The target is a polymerase beta nucleotidyltransferase domain-containing protein from Candidatus Taylorbacteria, possibly just one domain of it. Its site spans helices, strands and loops, mixing acidic side chains with aromatic patches.

Target sequence: MMNFGLSEENTQTILETIRPYKEIEQAVIFGSRAMGNFKPTSDIDIALKGNISQTVINKIWGFLNDEAPRFPYKVDVLDYNAISNAELRKYIDTYGKVFFDRAKH

Starting antibody Fv: VH: EVKLVESGGGLVQPGGSRKLSCAASGFTFSDYGMAWVRQAPGKGPEWVAFITRKGVKKYYADTVTGRFTISRENAKNTLYLEMSSLRSEDTAMYYCARSLQPLRSKGIFAYWGQGTSVTVSS VL: DVVMTQTPLSLPVSLGDQASISCRSSQSLLSFIGINYLHWYLQKPGQSPKLLIYKASNRFSGVPDRFSGSGSGTDFTLKISRVEAEDLGVYFCSQSRTRTVTFGGGTKLEIK

Here is the predicted structure of the unmutated complex.
Amino acid sequence: MMNFGLSEENTQTILETIRPYKEIEQAVIFGSRAMGNFKPTSDIDIALKGNISQTVINKIWGFLNDEAPRFPYKVDVLDYNAISNAELRKYIDTYGKVFFDRAKH
Amino acid sequence: EVKLVESGGGLVQPGGSRKLSCAASGFTFSDYGMAWVRQAPGKGPEWVAFITRKGVKKYYADTVTGRFTISRENAKNTLYLEMSSLRSEDTAMYYCARSLQPLRSKGIFAYWGQGTSVTVSS
Amino acid sequence: DVVMTQTPLSLPVSLGDQASISCRSSQSLLSFIGINYLHWYLQKPGQSPKLLIYKASNRFSGVPDRFSGSGSGTDFTLKISRVEAEDLGVYFCSQSRTRTVTFGGGTKLEIK
């Protein structure tokens, strides 16, 4: 299991935050943590795939950044299908790492 | 109309303690992260502390860590700053500030109170 | 901590002039998703600071369009296209790229 510089507990915090939302089909980590050139203080950049409302994006963002106990990371959460920047989308497609896939469980 | 009203400032001797309050109105207080920002005479602002909307996470500037405690009572729409072991360099106007967006606690301070003055002098 | 450096320290202008204020950070404020976590505030004499520009270029509600922000990474600029008397005061940049927020030392916009 890829850990992206995250403990097992913190990885499970992210997975358990995402899993309840059935509309989320996949979650993709990108940015420095996917590339392996992160620092301990680096953001966690997550793109969510599915037919996802902005409300769900905000709830996931708010829980991870504001509420999750013992979770010290700053997280950016995006709706993949709402990305307007083609270079960002291509970057995610090329270098992103799937870490949650509802089809696998 | 968003309103933030600070109170509890005043003159304090070095080594003393003081508790500041900020009464909030005009918005759903429990949806927003809150901060204390201070400004010494003639200087730029200095962020002091930040608390997330539910109070689960708290962050402090290095200059105050271990001496100051930020807290909130969402049922009372009130933010607090408990200050102890006060030093002359803590002399400043202390502002209560609200983060820009609901549900996402960013260090972007959209609304500020008028401030309460704390003077640490022997 | 991220150090924020503003220039000039003082900017004397005539009313109606264009004004330009610079802010430089000790590290990049640009996130991987393309957001610059650089913000501008104005503090008028005797008042608390007020938000003008957030995320480098977004005007806060009620801020006149003569204010514009630009720049990316470590170098940012606030421009006032035609200075009015109500624009006088001290301008501060700040960063929120990290969990710790830091402010610049300020630029005083004043009449010649």

Numbering runs sequentially along each chain. All structures and binding effects here come from computation, and none is an experimental observation.

At the start, VH CDR-H2 sits against target D66 and E67, while CDR-H3 meets target W61 and D66. On VL, CDR-L1 covers the patch around target F30, L78 and Y91, and CDR-L3 reaches target D43 and K74. This design is the initial baseline.

The first candidate is VH T52R/L103N/R104F. VH T52 rests against target D66 and hydrogen-bonds to its backbone, VH L103 grazes target W61, G62 and D66, and VH R104 lies against W61. The combination is predicted to impair binding severely. No reliable pose emerges, so it is only a guess that arginine is too large for the threonine's place.

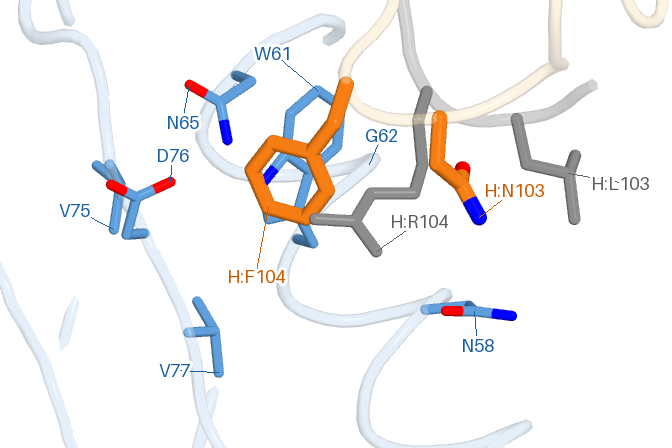
VH L103N/R104F is overlaid on the baseline pose near target N58, W61 and D76, with old side chains gray, new ones orange and target residues blue. Each close-up shows one of several predicted models, with close polar atoms joined by dashes; the discussion ignores those that don't recur across predictions.

Next, VH R104G is paired with VL R99F, replacing the arginine on target W61 and another that skims target P72, Y73 and K74. This is predicted to impair binding, and the Fv's placement becomes uncertain. Glycine may cost packing and loosen CDR-H3, but its effect cannot be separated from the VL edit.

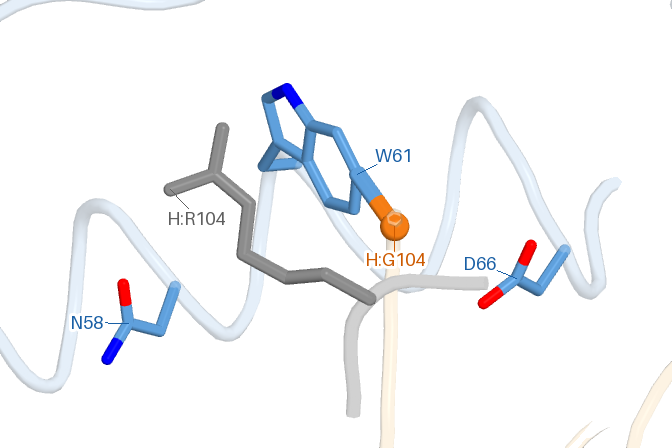
VH R104G is shown with target N58, W61 and D66.

VH L103R/R104K puts a positive charge where leucine brushes the target helix and shortens the basic side chain against target W61. The pair is predicted to impair binding. With no trustworthy geometry the cause is unclear, though lysine lacks the flat guanidinium group that can stack on tryptophan.

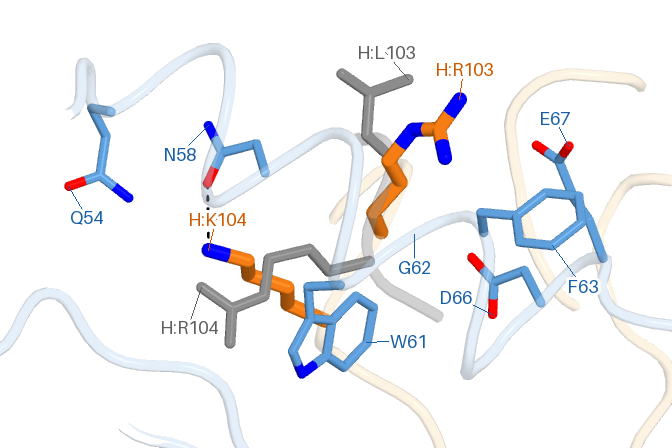
VH L103R/R104K appears beside target N58, W61, G62 and D66.

VL R97Y changes an arginine that forms a salt bridge with target D43 and a backbone hydrogen bond to target K74, whose positive charge lies close to its own. The edit is predicted to impair binding. The pose is unresolved, but losing the salt bridge plausibly outweighs any relief from repulsion.

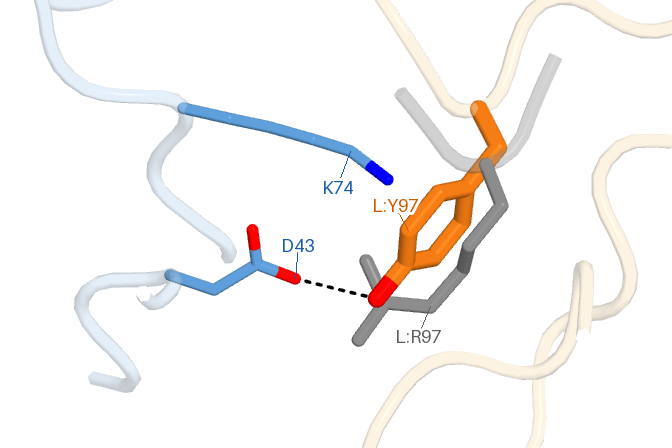
VL R97Y is drawn with target D43 and K74.

In VH R53A/L103N, the outgoing arginine pairs with target E67, and the leucine sits at the edge of target W61, G62 and D66. Together the edits are predicted to impair binding, and they leave no dependable pose. Alanine cannot keep the salt bridge, a likely cost, although the polar asparagine may contribute.

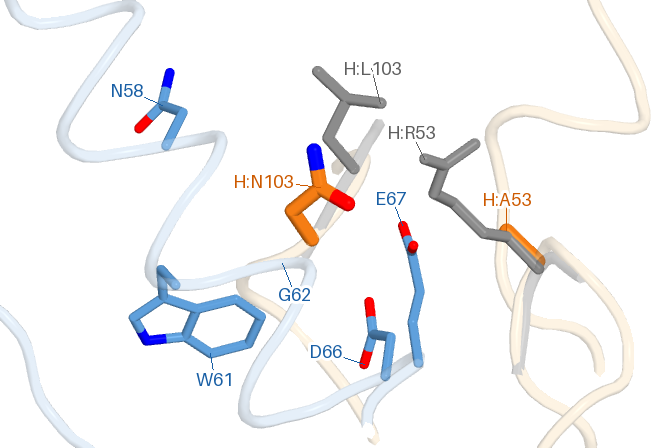
VH R53A/L103N is superimposed on the baseline pose near target W61, D66 and E67.

Another candidate combines VH S105H with VL S31W/R99S. VH S105 hydrogen-bonds to target D66 through both backbone and side chain, whereas VL S31 only just reaches target D76 and VL R99 skims target P72 to K74. The set is predicted to impair binding badly. Two serines give way to bulky rings, which suggests crowding, but there is no firm pose to check.

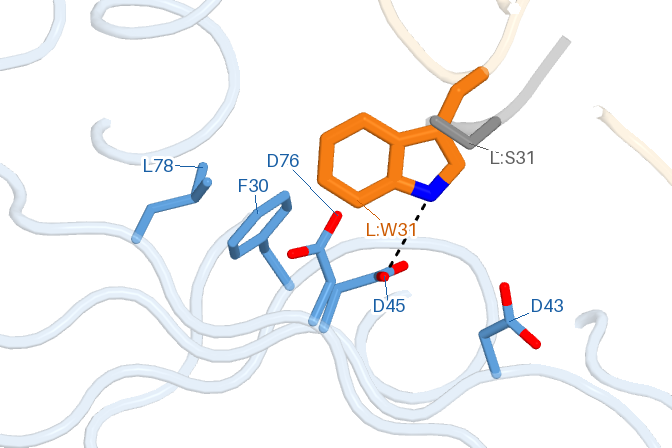
VL S31W is shown among target F30, D43, D45, D76 and L78.

VH V56D/L103V/R104L replaces the valine against target E67, along with the leucine and arginine at target W61. These edits are predicted to impair binding sharply. The new contacts cannot be assigned, though an aspartate facing target D66 and E67 would probably be repelled.

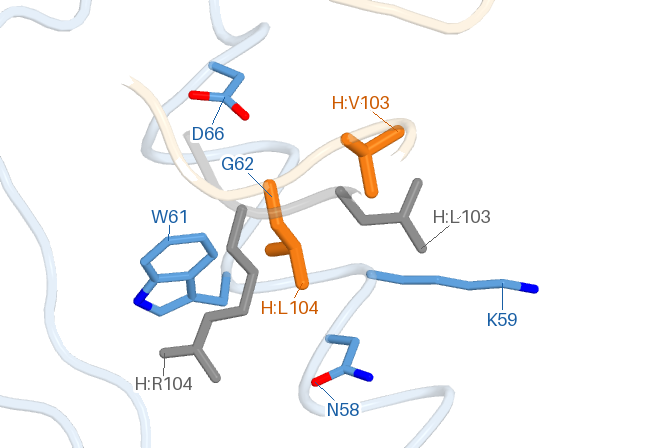
VH L103V/R104L appears with target N58, W61, G62 and D66.

VH P102E/K106H comes with VL T98S. Of the outgoing residues, only VH K106 has a steady contact, against target W61. This candidate is predicted to improve binding and becomes the baseline. VH H106 stays on W61 and adds a hydrogen bond to target D66. Meanwhile VH R104 leaves W61 to pack and form a salt bridge with target D76, and VH R53 settles against D66. Histidine seems well suited to serving both an aromatic and an acidic neighbor, but the credit belongs to the three edits jointly.

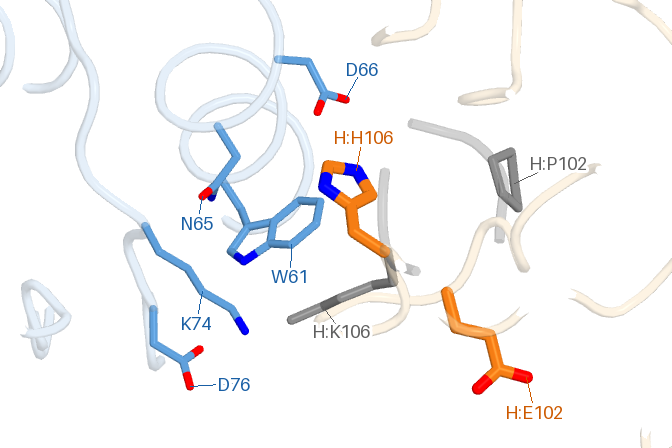
VH P102E/K106H is drawn with target W61, N65, D66, K74 and D76.

VL Y37A trims a CDR-L1 tyrosine that makes only glancing contact with target D76. Removing the ring is predicted to impair binding. The alanine holds no steady contact, VH R104 shifts its packing from target D76 back to W61, and VL F32 loses target L88. The tyrosine probably helps position its neighbors.

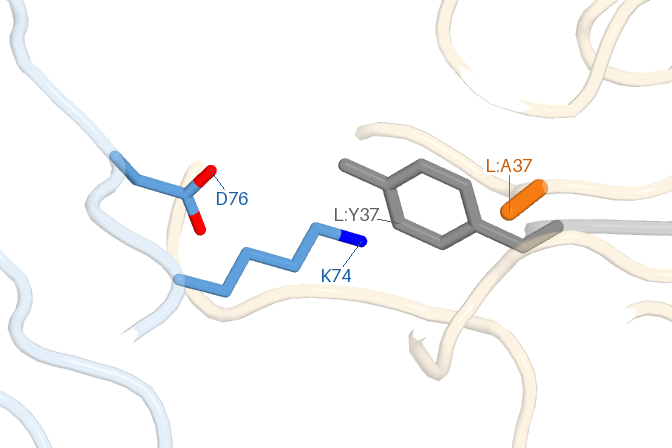
VL Y37A is shown beside target K74 and D76.

VH K57D/Y59F alters CDR-H2. In this baseline the lysine hydrogen-bonds to the backbone of target L64, A68 and F71 and lies along N65, D66 and A68, while the tyrosine grazes target N65. The double edit is predicted to impair binding heavily, and no pose is convincing. Charge reversal is the likelier cause, since aspartate cannot donate hydrogen bonds to backbone carbonyls.

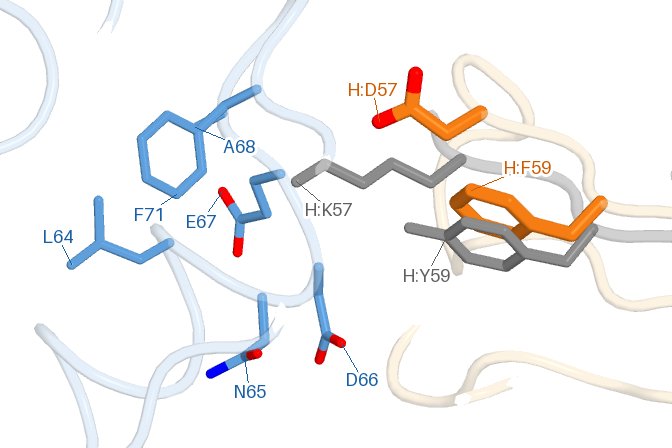
VH K57D/Y59F is overlaid on the baseline pose by target L64 to A68 and F71.

VH R104Y replaces the arginine that now packs and pairs with target D76 and hydrogen-bonds to the backbone of target V77. On its own, this edit is predicted to improve binding, and it is carried forward. Tyrosine gives up the salt bridge but spans target W61 and D76 and keeps the V77 bond. VH L103 gains packing against target N58, while VH R53 loses its packing on target D66 and VL I33 loses target L88. A ring with a polar tip apparently suits this spot better than a charge. The earlier phenylalanine lacked that tip, though it also came with other edits.

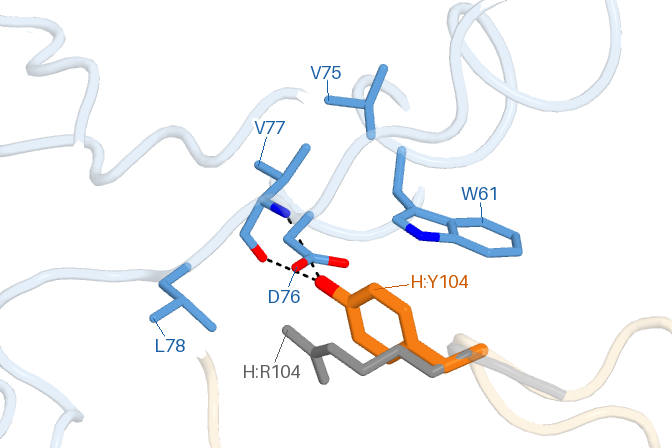
VH R104Y appears with target W61 and V75 to L78.

VH Y104V is then combined with VL R97H/S98P. This replaces the tyrosine spanning target W61, D76 and V77, the arginine paired with target D43, and a serine brushing target K74. The candidate is predicted to impair binding greatly and cannot be placed reliably. Two anchors are probably weakened together, and proline may also distort CDR-L3.

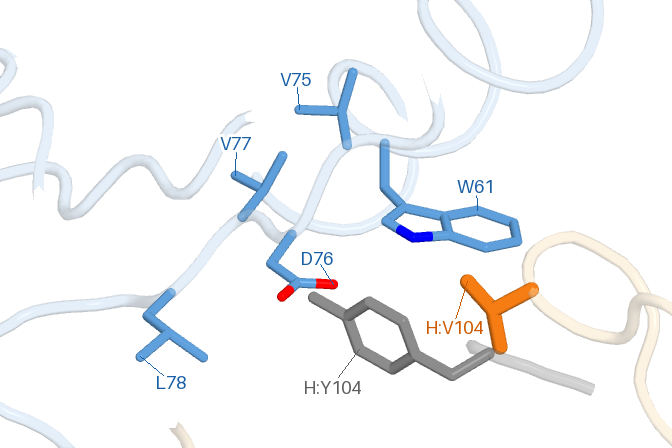
VH Y104V is superimposed on the baseline pose near target W61, D76 and V77.

VL R97K keeps the positive charge of the arginine that pairs with target D43 and bonds through its backbone to target K74. The swap is predicted to impair binding by a wide margin. The backbone bond survives, but the salt bridge disappears and VL F32 loses target L88. Charge alone seems insufficient, and arginine's reach and forked tip probably matter.

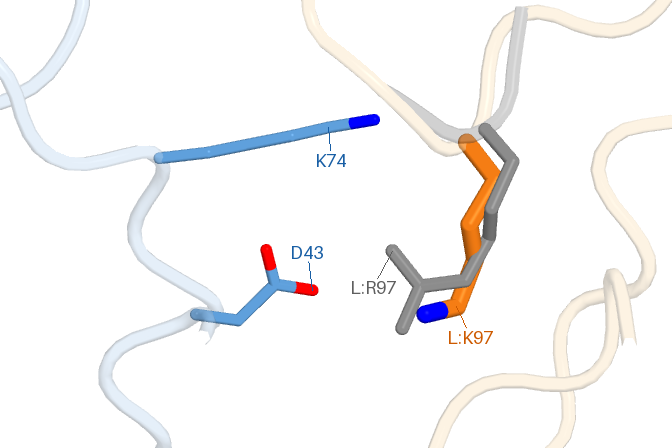
VL R97K is shown next to target D43 and K74.

VL F60Y/R99N changes a CDR-L2 phenylalanine with no steady target contact and an arginine that now hydrogen-bonds to the backbone of target P72 and Y73. The pair is predicted to improve binding and joins the baseline. VL Y60 has no steady contact either, and VL N99 merely grazes target K74, so the contacts do not explain the gain.

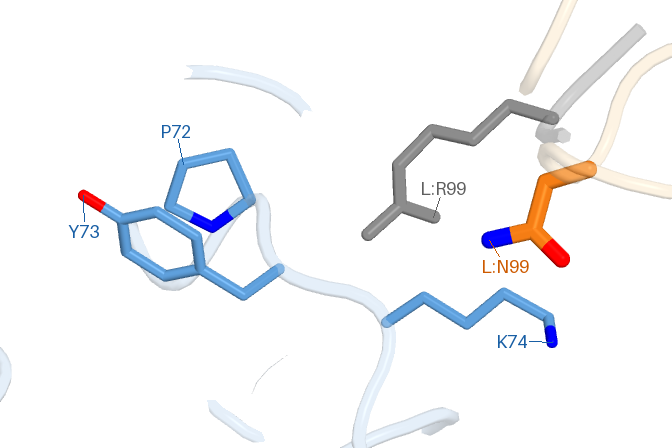
VL R99N is drawn with target P72, Y73 and K74.

VH Y104G with VL N99R removes the side chain contacting target W61, D76 and V77, and restores arginine where asparagine skims target K74. This is predicted to impair binding strongly, so the baseline stands. The glycine scarcely reaches target W61, and the arginine only brushes target P72. VH K57 gains a bond to the backbone of target A68, but VL F32 and Y37 lose their packing on target L88 and K74, respectively. The missing ring is probably the main cost, though the reversion may add to it.

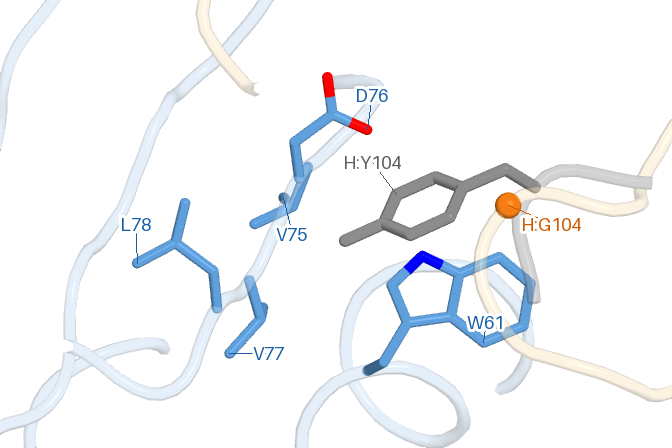
VH Y104G appears beside target W61, D76 and V77.

The best design carries VH P102E/R104Y/K106H and VL F60Y/T98S/R99N. Together these edits are predicted to improve binding greatly over the start, with a confidently modelled interface.

Final sequence: VH: EVKLVESGGGLVQPGGSRKLSCAASGFTFSDYGMAWVRQAPGKGPEWVAFITRKGVKKYYADTVTGRFTISRENAKNTLYLEMSSLRSEDTAMYYCARSLQELYSHGIFAYWGQGTSVTVSS VL: DVVMTQTPLSLPVSLGDQASISCRSSQSLLSFIGINYLHWYLQKPGQSPKLLIYKASNRYSGVPDRFSGSGSGTDFTLKISRVEAEDLGVYFCSQSRSNTVTFGGGTKLEIK

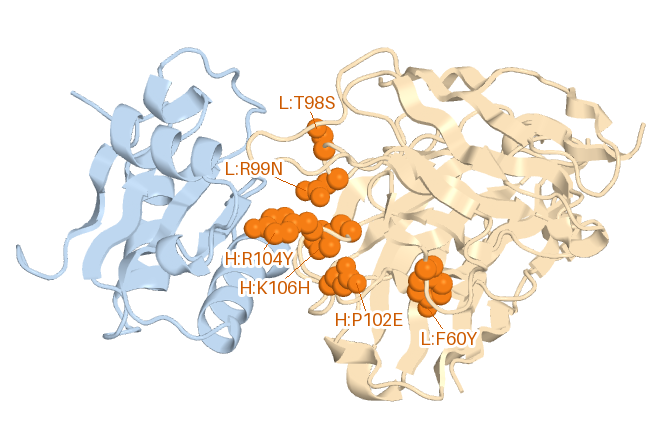
The whole final complex shows the target in pale blue, the Fv in pale orange and the side chains that differ from the start as orange spheres.

Around target D66 and E67, the predictions favor a basic, hydrogen-bonding CDR-H2: VH R53 for salt bridges, VH K57 for the target backbone, and compact VH T52 and V56 packing alongside VH K54. Around target W61 they favor VH L103 and rings that also hydrogen-bond, with VH Y104 reaching the target V77 backbone and VH H106 reaching target D66. Of those rings, only the tyrosine is supported by a single-edit comparison.

On VL, the predictions favor arginine specifically at 97 for target D43, tyrosine at 37 beside target K74, and the unedited hydrophobic pair F32 and I33 over the target F30 patch. They argue against replacing VL R97, even with lysine, or trimming VL Y37. From combined edits, and so less certainly, they also argue against acids at VH 56 or 57, bulky residues at VH 52, VH 105 or VL 31, and small or aliphatic ones at VH 104.